# Side-chain swaps in a minibinder against a DUF370 protein

A tyrosine, offering both a ring to pack against and a hydroxyl for hydrogen bonding, stands out in this site on a DUF370 domain-containing protein from Eubacteriales. Every structure and binding outcome described here comes from computational prediction, not measurement.

Target sequence: MYLHLGQDVIVHTDSILGIYDMDTATWSKHTRAFMSAMERSGNVVPLFEDLPKSCILCEEGGVPTLYLSQLSTATLLKRSGQTIPE

Starting minibinder, 92 residues: SDYITVYVEIEVVGDEIESLRLIVERNGVVIEAGGDDEDALLLNFLIFQALSPDDDPEEAERKVRRVVRRKYGADISDDNIDVIVRIRRRRR

Computed backbone of the complex, before any changes:
Amino acid sequence: MYLHLGQDVIVHTDSILGIYDMDTATWSKHTRAFMSAMERSGNVVPLFEDLPKSCILCEEGGVPTLYLSQLSTATLLKRSGQTIPE
Amino acid sequence: SDYITVYVEIEVVGDEIESLRLIVERNGVVIEAGGDDEDALLLNFLIFQALSPDDDPEEAERKVRRVVRRKYGADISDDNIDVIVRIRRRRR
Repeated sequence: MYLHLGQDVIVHTDSILGIYDMDTATWSKHTRAFMSAMERSGNVVPLFEDLPKSCILCEEGGVPTLYLSQLSTATLLKRSGQTIPE
Repeated sequence: SDYITVYVEIEVVGDEIESLRLIVERNGVVIEAGGDDEDALLLNFLIFQALSPDDDPEEAERKVRRVVRRKYGADISDDNIDVIVRIRRRRR
């Protein structure tokens, strides 16, 4: 099963570790440190030029990727038809 | 088959989760500790996003177990995952 994240990027739903709302996700010191570490490692993939509404954390072959999407978590969930793993 | 134990210490200050420390053992050997390396930081982030400051230990354990199963995937049965949660609560 695949999920479109925007900009013709698709991922297998089994690779998704989590999908987070950028407005309600906890932006604690720890979250900011994690995001910075991912960015320094080159593992952040912004799909749109504007500020993202969601981030999708995937892992394939032990390599994490954080996609930044303008699609809301509500849109991604509806598009998945409840195939997004909880 | 593998056996995973995750120890999670949660510090709640007021109505916020202030810190989250973890130790991951695989087959009795520590493979991740704290939040300084990328693997520990990744799992820490996943667990931090799943928890609520209002969770009791059973709720927290259930949420952490779900994250661990998602992270470590199809090769580890639920019977081979132990989650140990400690919650410390303090006032601001």

On the binder's first helix, F45 nestles among that target tyrosine, Y20, and its neighbours T31, F34, M35 and L57. Binder L42 and L46 cover target L17 and L57, while R70 and K71 add polar contacts from the second helix. Each variant is made from the best design so far, called the working design.

## F45Y/R70M/K71D

How does F45Y/R70M/K71D compare with the start? It is a far poorer predicted binder, with no reliable placement on the target. The swaps add a hydroxyl to F45, remove the arginine that hydrogen-bonds to the backbone of target T13 and I16, and reverse the charge that pairs with target E59. Any of these could be responsible.

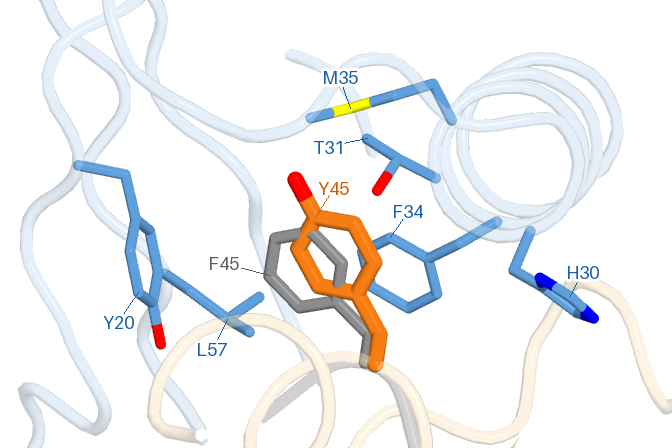
F45Y laid onto the earlier pose, with the old side chain gray, the new one orange, and target residues including Y20, T31 and F34 blue. Here and below, any dashes link polar atoms that lie close in one sampled model; the description keeps to bonds found in a majority of the models.

## S19D/Q49N

What does S19D/Q49N do? The variant is expected to be a weaker binder, and its position is uncertain. S19, on the second strand, only grazes target H30, whereas Q49 rests against target Y20 and hydrogen-bonds to T31. The shorter asparagine may reach less well, but neither swap is isolated here.

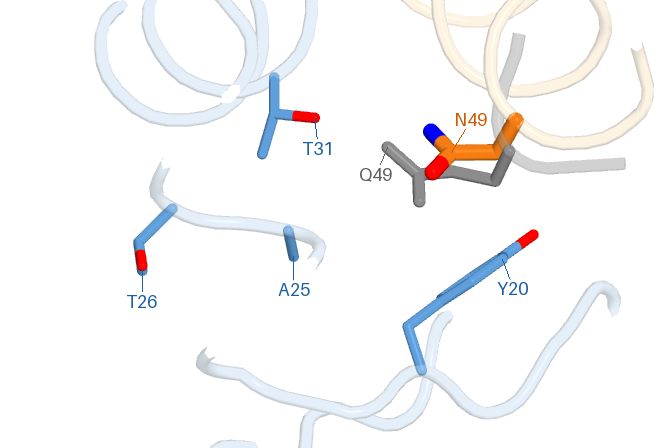
Q49N beside target Y20, T26 and T31.

## F45D

What happens with F45D alone? It gives a much poorer predicted binder that cannot be placed confidently. Aspartate probably gives up the ring's packing against target Y20, F34, M35 and L57 while bringing a charge into largely nonpolar surroundings.

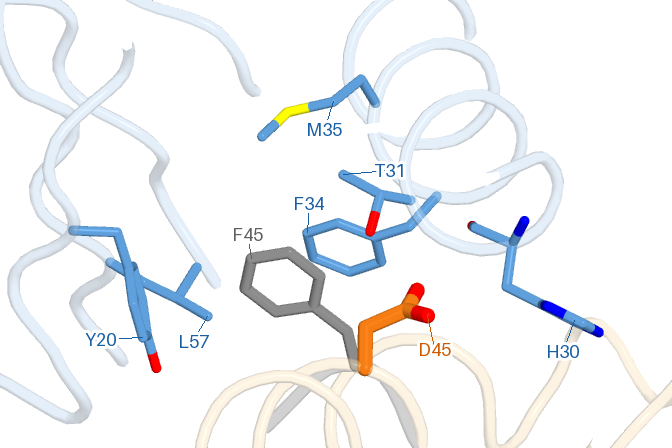
F45D laid onto the earlier pose, among target Y20, T31, F34 and L57.

## E38L/L42M

How does E38L/L42M fare? It is expected to be a stronger binder and becomes the working design. On the first helix, E38 has no stable contact, but leucine there packs against target F34, A37, M38 and P64. M42 keeps the old leucine's contacts with target L17, F34 and L57 and adds P64.

Elsewhere, binder L41 meets target A33, and binder D39 comes near the like-charged target E59. Wider hydrophobic coverage plausibly outweighs that repulsion.

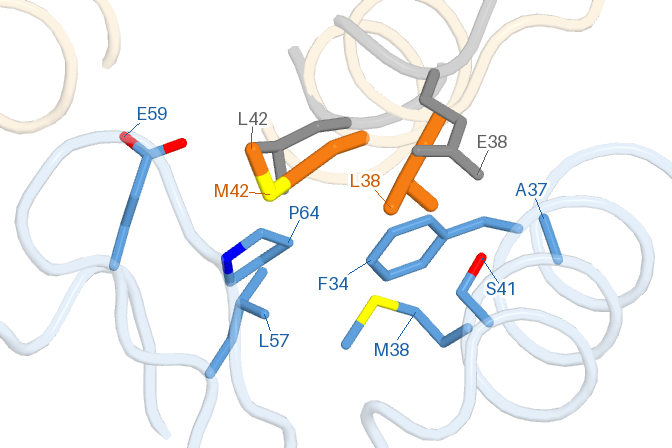
E38L and L42M with target F34, A37, M38, L57 and P64.

## F45D/Q49N/I87R

What follows from F45D/Q49N/I87R? The result is a better predicted binder, and all three swaps are carried forward. D45 gives up the ring's contacts with target M35 and L57, but hydrogen-bonds to Y20 and to both the side chain and backbone of T31, while lying against H30, T31 and F34. N49 keeps glutamine's hydrogen bond to target T31 but loses Y20 and the T26 backbone. Position 87, on the fourth strand, has no lasting contact before or after.

Binder F48 also trades target T26 for H30, and binder M42 and R70 stop packing against target L17. Hydrogen bonds may repay the cost of burying aspartate. Since F45D alone fares badly in the starting design, its fit apparently depends on the accompanying swaps, E38L/L42M, or both.

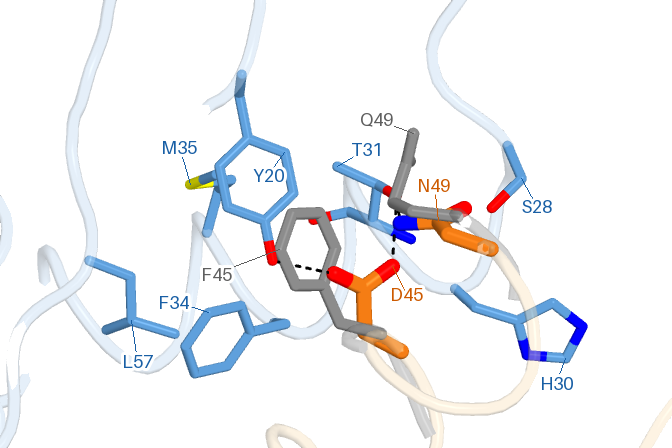
F45D and Q49N near target Y20, H30, T31 and F34.

## L38V/D45N

Where does L38V/D45N lead? A far weaker binder is expected, with no dependable pose. Valine may fall short of the target patch around F34 and P64 that leucine reaches. Asparagine loses aspartate's charge and replaces an acceptor oxygen with a donor group, which could upset the bonds to target Y20 and T31.

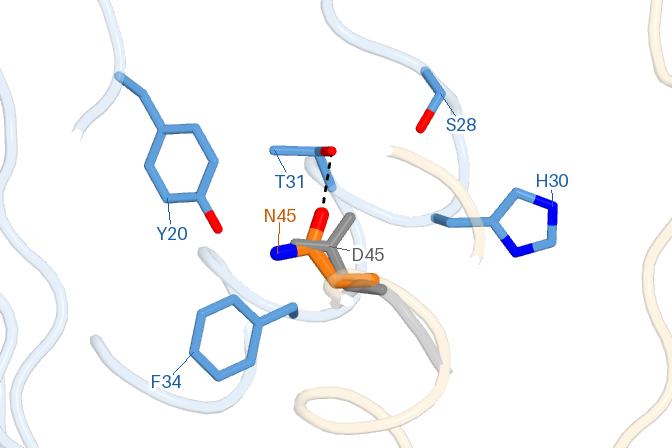
D45N beside target Y20, H30 and T31.

## N49M/K71G

What is the effect of N49M/K71G? This is a much poorer predicted binder whose placement is unresolved. Methionine cannot reproduce N49's hydrogen bond to target T31. Glycine removes K71's salt bridge to target E59 and may also loosen the second helix.

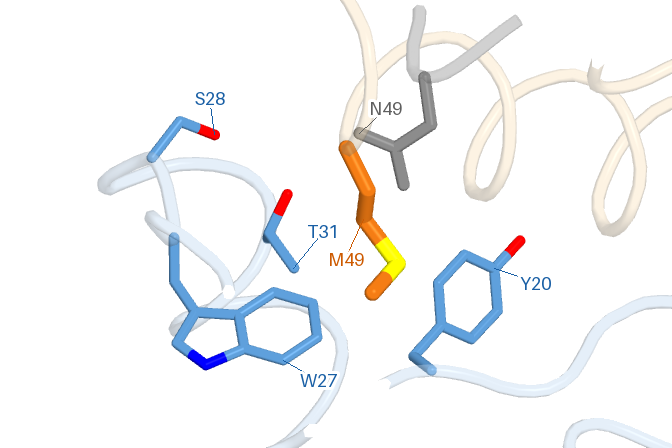
N49M with target Y20, W27, S28 and T31.

## E18K/N44L/D45A

How does the design respond to E18K/N44L/D45A? It is expected to be a far weaker binder and finds no convincing position. E18, on the second strand, merely brushes target K29. The likelier causes lie on the first helix, where nonpolar replacements cannot make N44's hydrogen bond to target H30 or D45's to Y20 and T31.

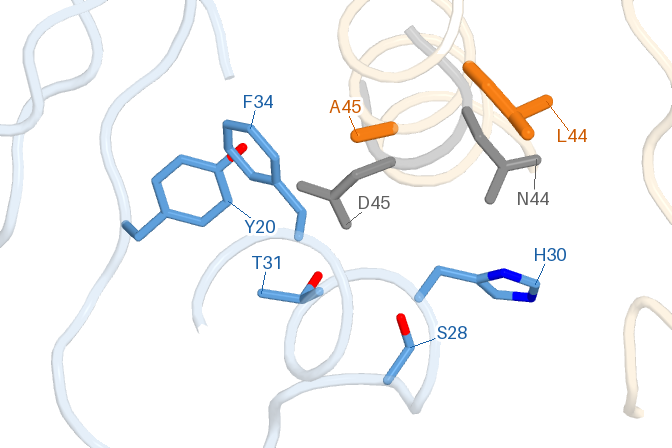
N44L and D45A laid onto the earlier pose, near target Y20, H30 and T31.

## L38M/L46A/F48I

What about L38M/L46A/F48I? The variant is a far poorer predicted binder, lacking a trustworthy pose. In the working design, L38 covers the target patch around F34, L46 meets target L17 and L57, and F48 lies against target S28 and H30. All three replacements are nonpolar, suggesting that size and shape matter at one or more of these positions.

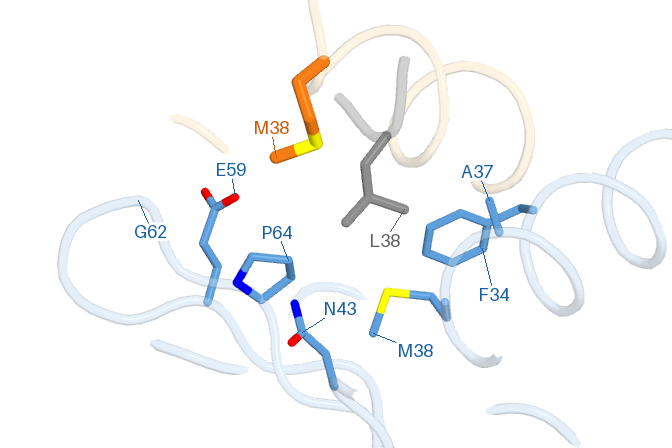
Binder L38M laid onto the earlier pose, by target F34, A37, M38 and P64.

## A74S

Does A74S make a difference? It is expected to be a much weaker binder. Neither alanine nor serine at this loop position steadily touches the target, so the contacts do not explain the result.

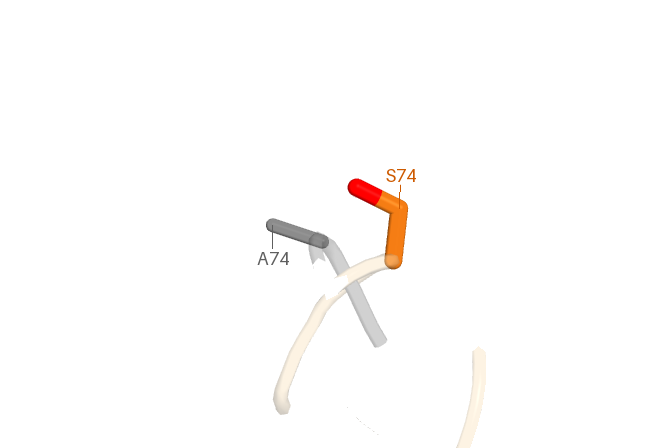
A74S, with no target residue close enough to draw.

## L20I

How does L20I compare? It is a poorer predicted binder. This second-strand position has no stable target contact with either residue. Isoleucine branches closer to the backbone and might disturb the binder's own packing.

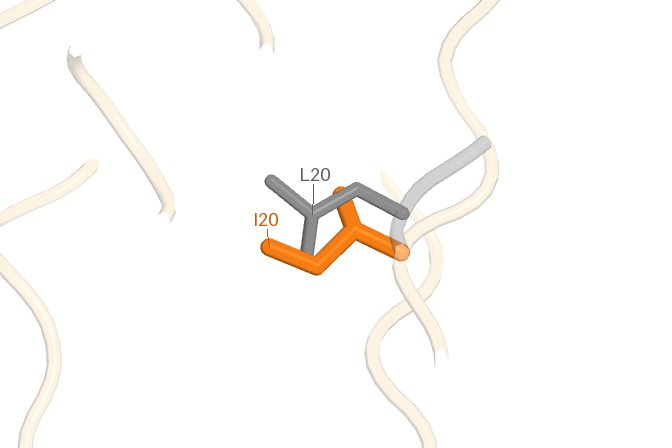
L20I, with no target residue in drawing range.

## E18Y/D45Y

What comes of E18Y/D45Y? A much poorer predicted binder results, with no settled placement. E18 hardly reaches target K29, while D45 sits closely against target Y20, H30, T31 and F34. A bulky tyrosine probably cannot reproduce the carboxylate's hydrogen bonds there, although E18Y may contribute too.

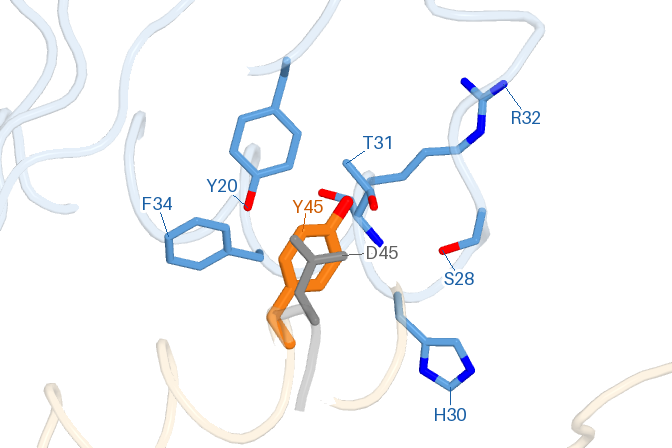
D45Y laid onto the earlier pose, among target Y20, H30, T31 and F34.

## M42L

What if M42L restores the original leucine? The variant is expected to be a far weaker binder and cannot be positioned reliably. M42 fits against target F34, L57 and P64. Leucine is accommodated in the starting design, so the remodelled interface seems to depend on methionine's longer, more flexible chain.

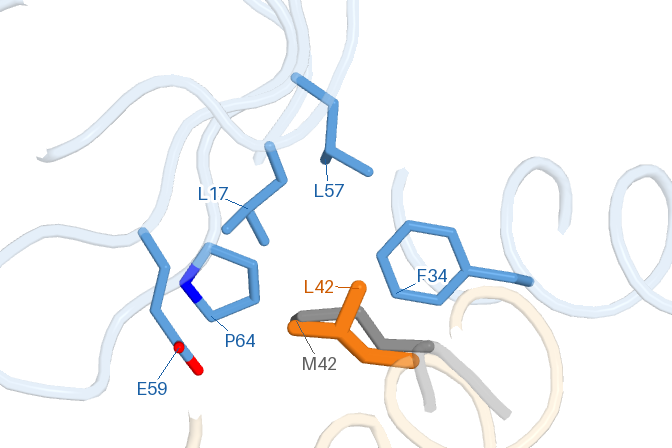
M42L beside target L17, F34, L57 and P64.

## T5S

Does T5S change the prediction? It yields a better predicted binder, which becomes the working design. The swap removes a methyl group on the first strand, but neither residue consistently meets the target, and the contacts offer no explanation.

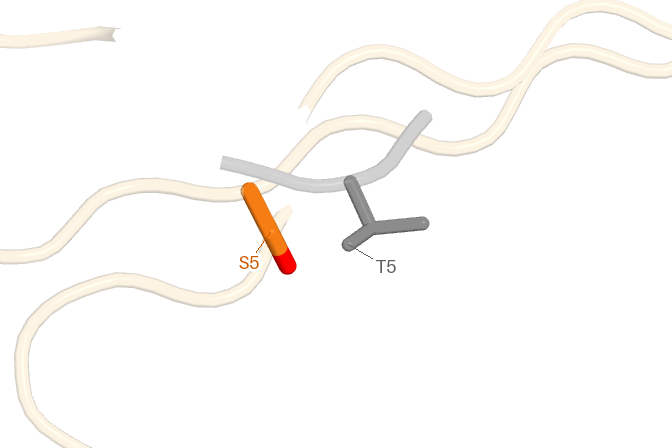
T5S, with the old binder laid onto the new pose and no target residue near enough to show.

## D15G/L20I

How does D15G/L20I turn out? It is expected to be a weaker binder. Neither loop position 15 nor strand position 20 holds a target contact before or after, so any effect may act through the binder's fold.

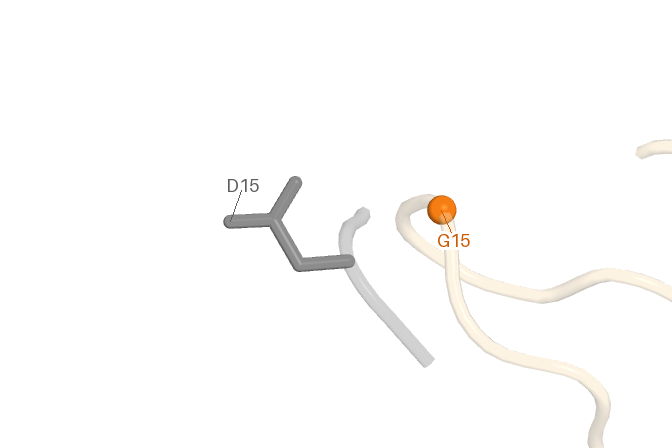
D15G, with no target residue close enough to appear.

## L20I with S5 in place

What does L20I alone do in this working design? It again makes a poorer predicted binder, still without engaging the target. This suggests that the preceding result need not be due to D15G.

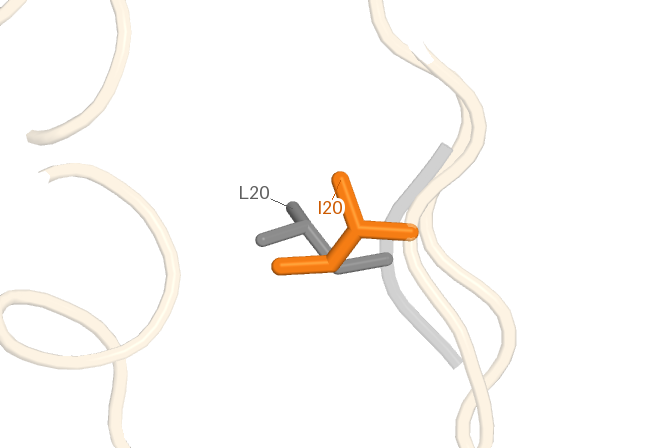
L20I, too far from target residues for any to be drawn.

## S19D

And S19D by itself? A weaker binder is expected. S19 has no persistent target contact in this design, and aspartate gains none, leaving the cause unclear. The swap may also have contributed to the S19D/Q49N outcome.

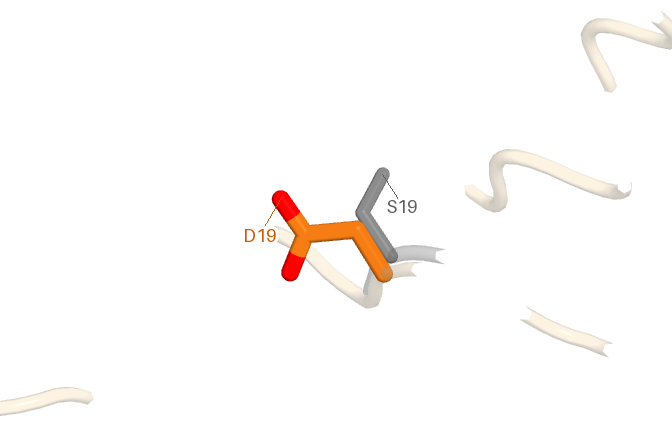
S19D, with no target residue near enough to include.

## N44A/D79A

What does N44A/D79A bring? It is a far poorer predicted binder. Alanine loses N44's hydrogen bond to target H30, and binder L46 loses its packing against target L57. Loop position 79 has no regular target contact in either form, making N44A the likelier cause, though A74S shows that such positions can matter.

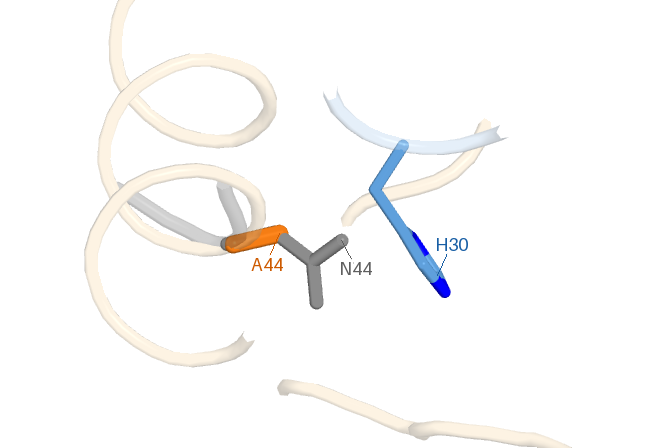
N44A beside target H30.

## What this target wants from a binder

The best design carries T5S/E38L/L42M/F45D/Q49N/I87R and is expected to be a far stronger binder than the start.

Its sequence: SDYISVYVEIEVVGDEIESLRLIVERNGVVIEAGGDDLDALMLNDLIFNALSPDDDPEEAERKVRRVVRRKYGADISDDNIDVIVRRRRRRR

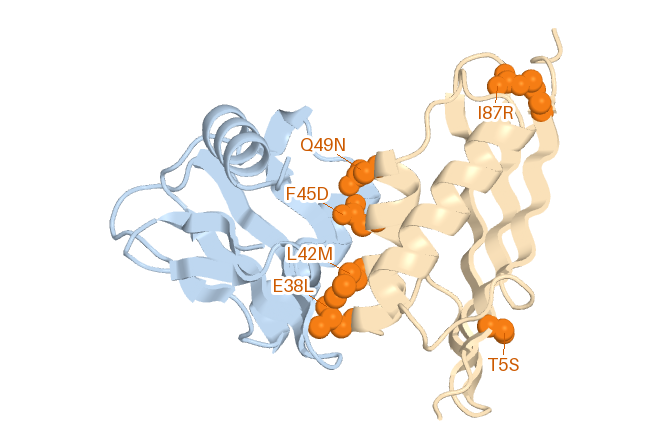
The whole final complex, with the target pale blue, the binder pale orange and side chains that differ from the start as orange spheres.

The predictions favor a helix with a hydrophobic stretch beside a polar cluster. Binder L38, L41, M42 and L46 cover target L17, F34, A37, M38, L57 and P64, with methionine preferred over leucine at 42. In that setting, aspartate at 45 bonds to target Y20 and T31, flanked by asparagines at 44 and 49 that bond to H30 and T31. Binder F48 lays its ring against target S28 and H30, while R70 holds the target backbone and K71 pairs with target E59.

The predictions disfavor aspartate at 45 without its supporting changes. Variants that later replace it, shrink the hydrophobic side chains or remove the polar partners also fare badly, although those swaps come in combinations. Away from the interface, the predictions favor serine at 5 and argue against S19D, L20I and A74S.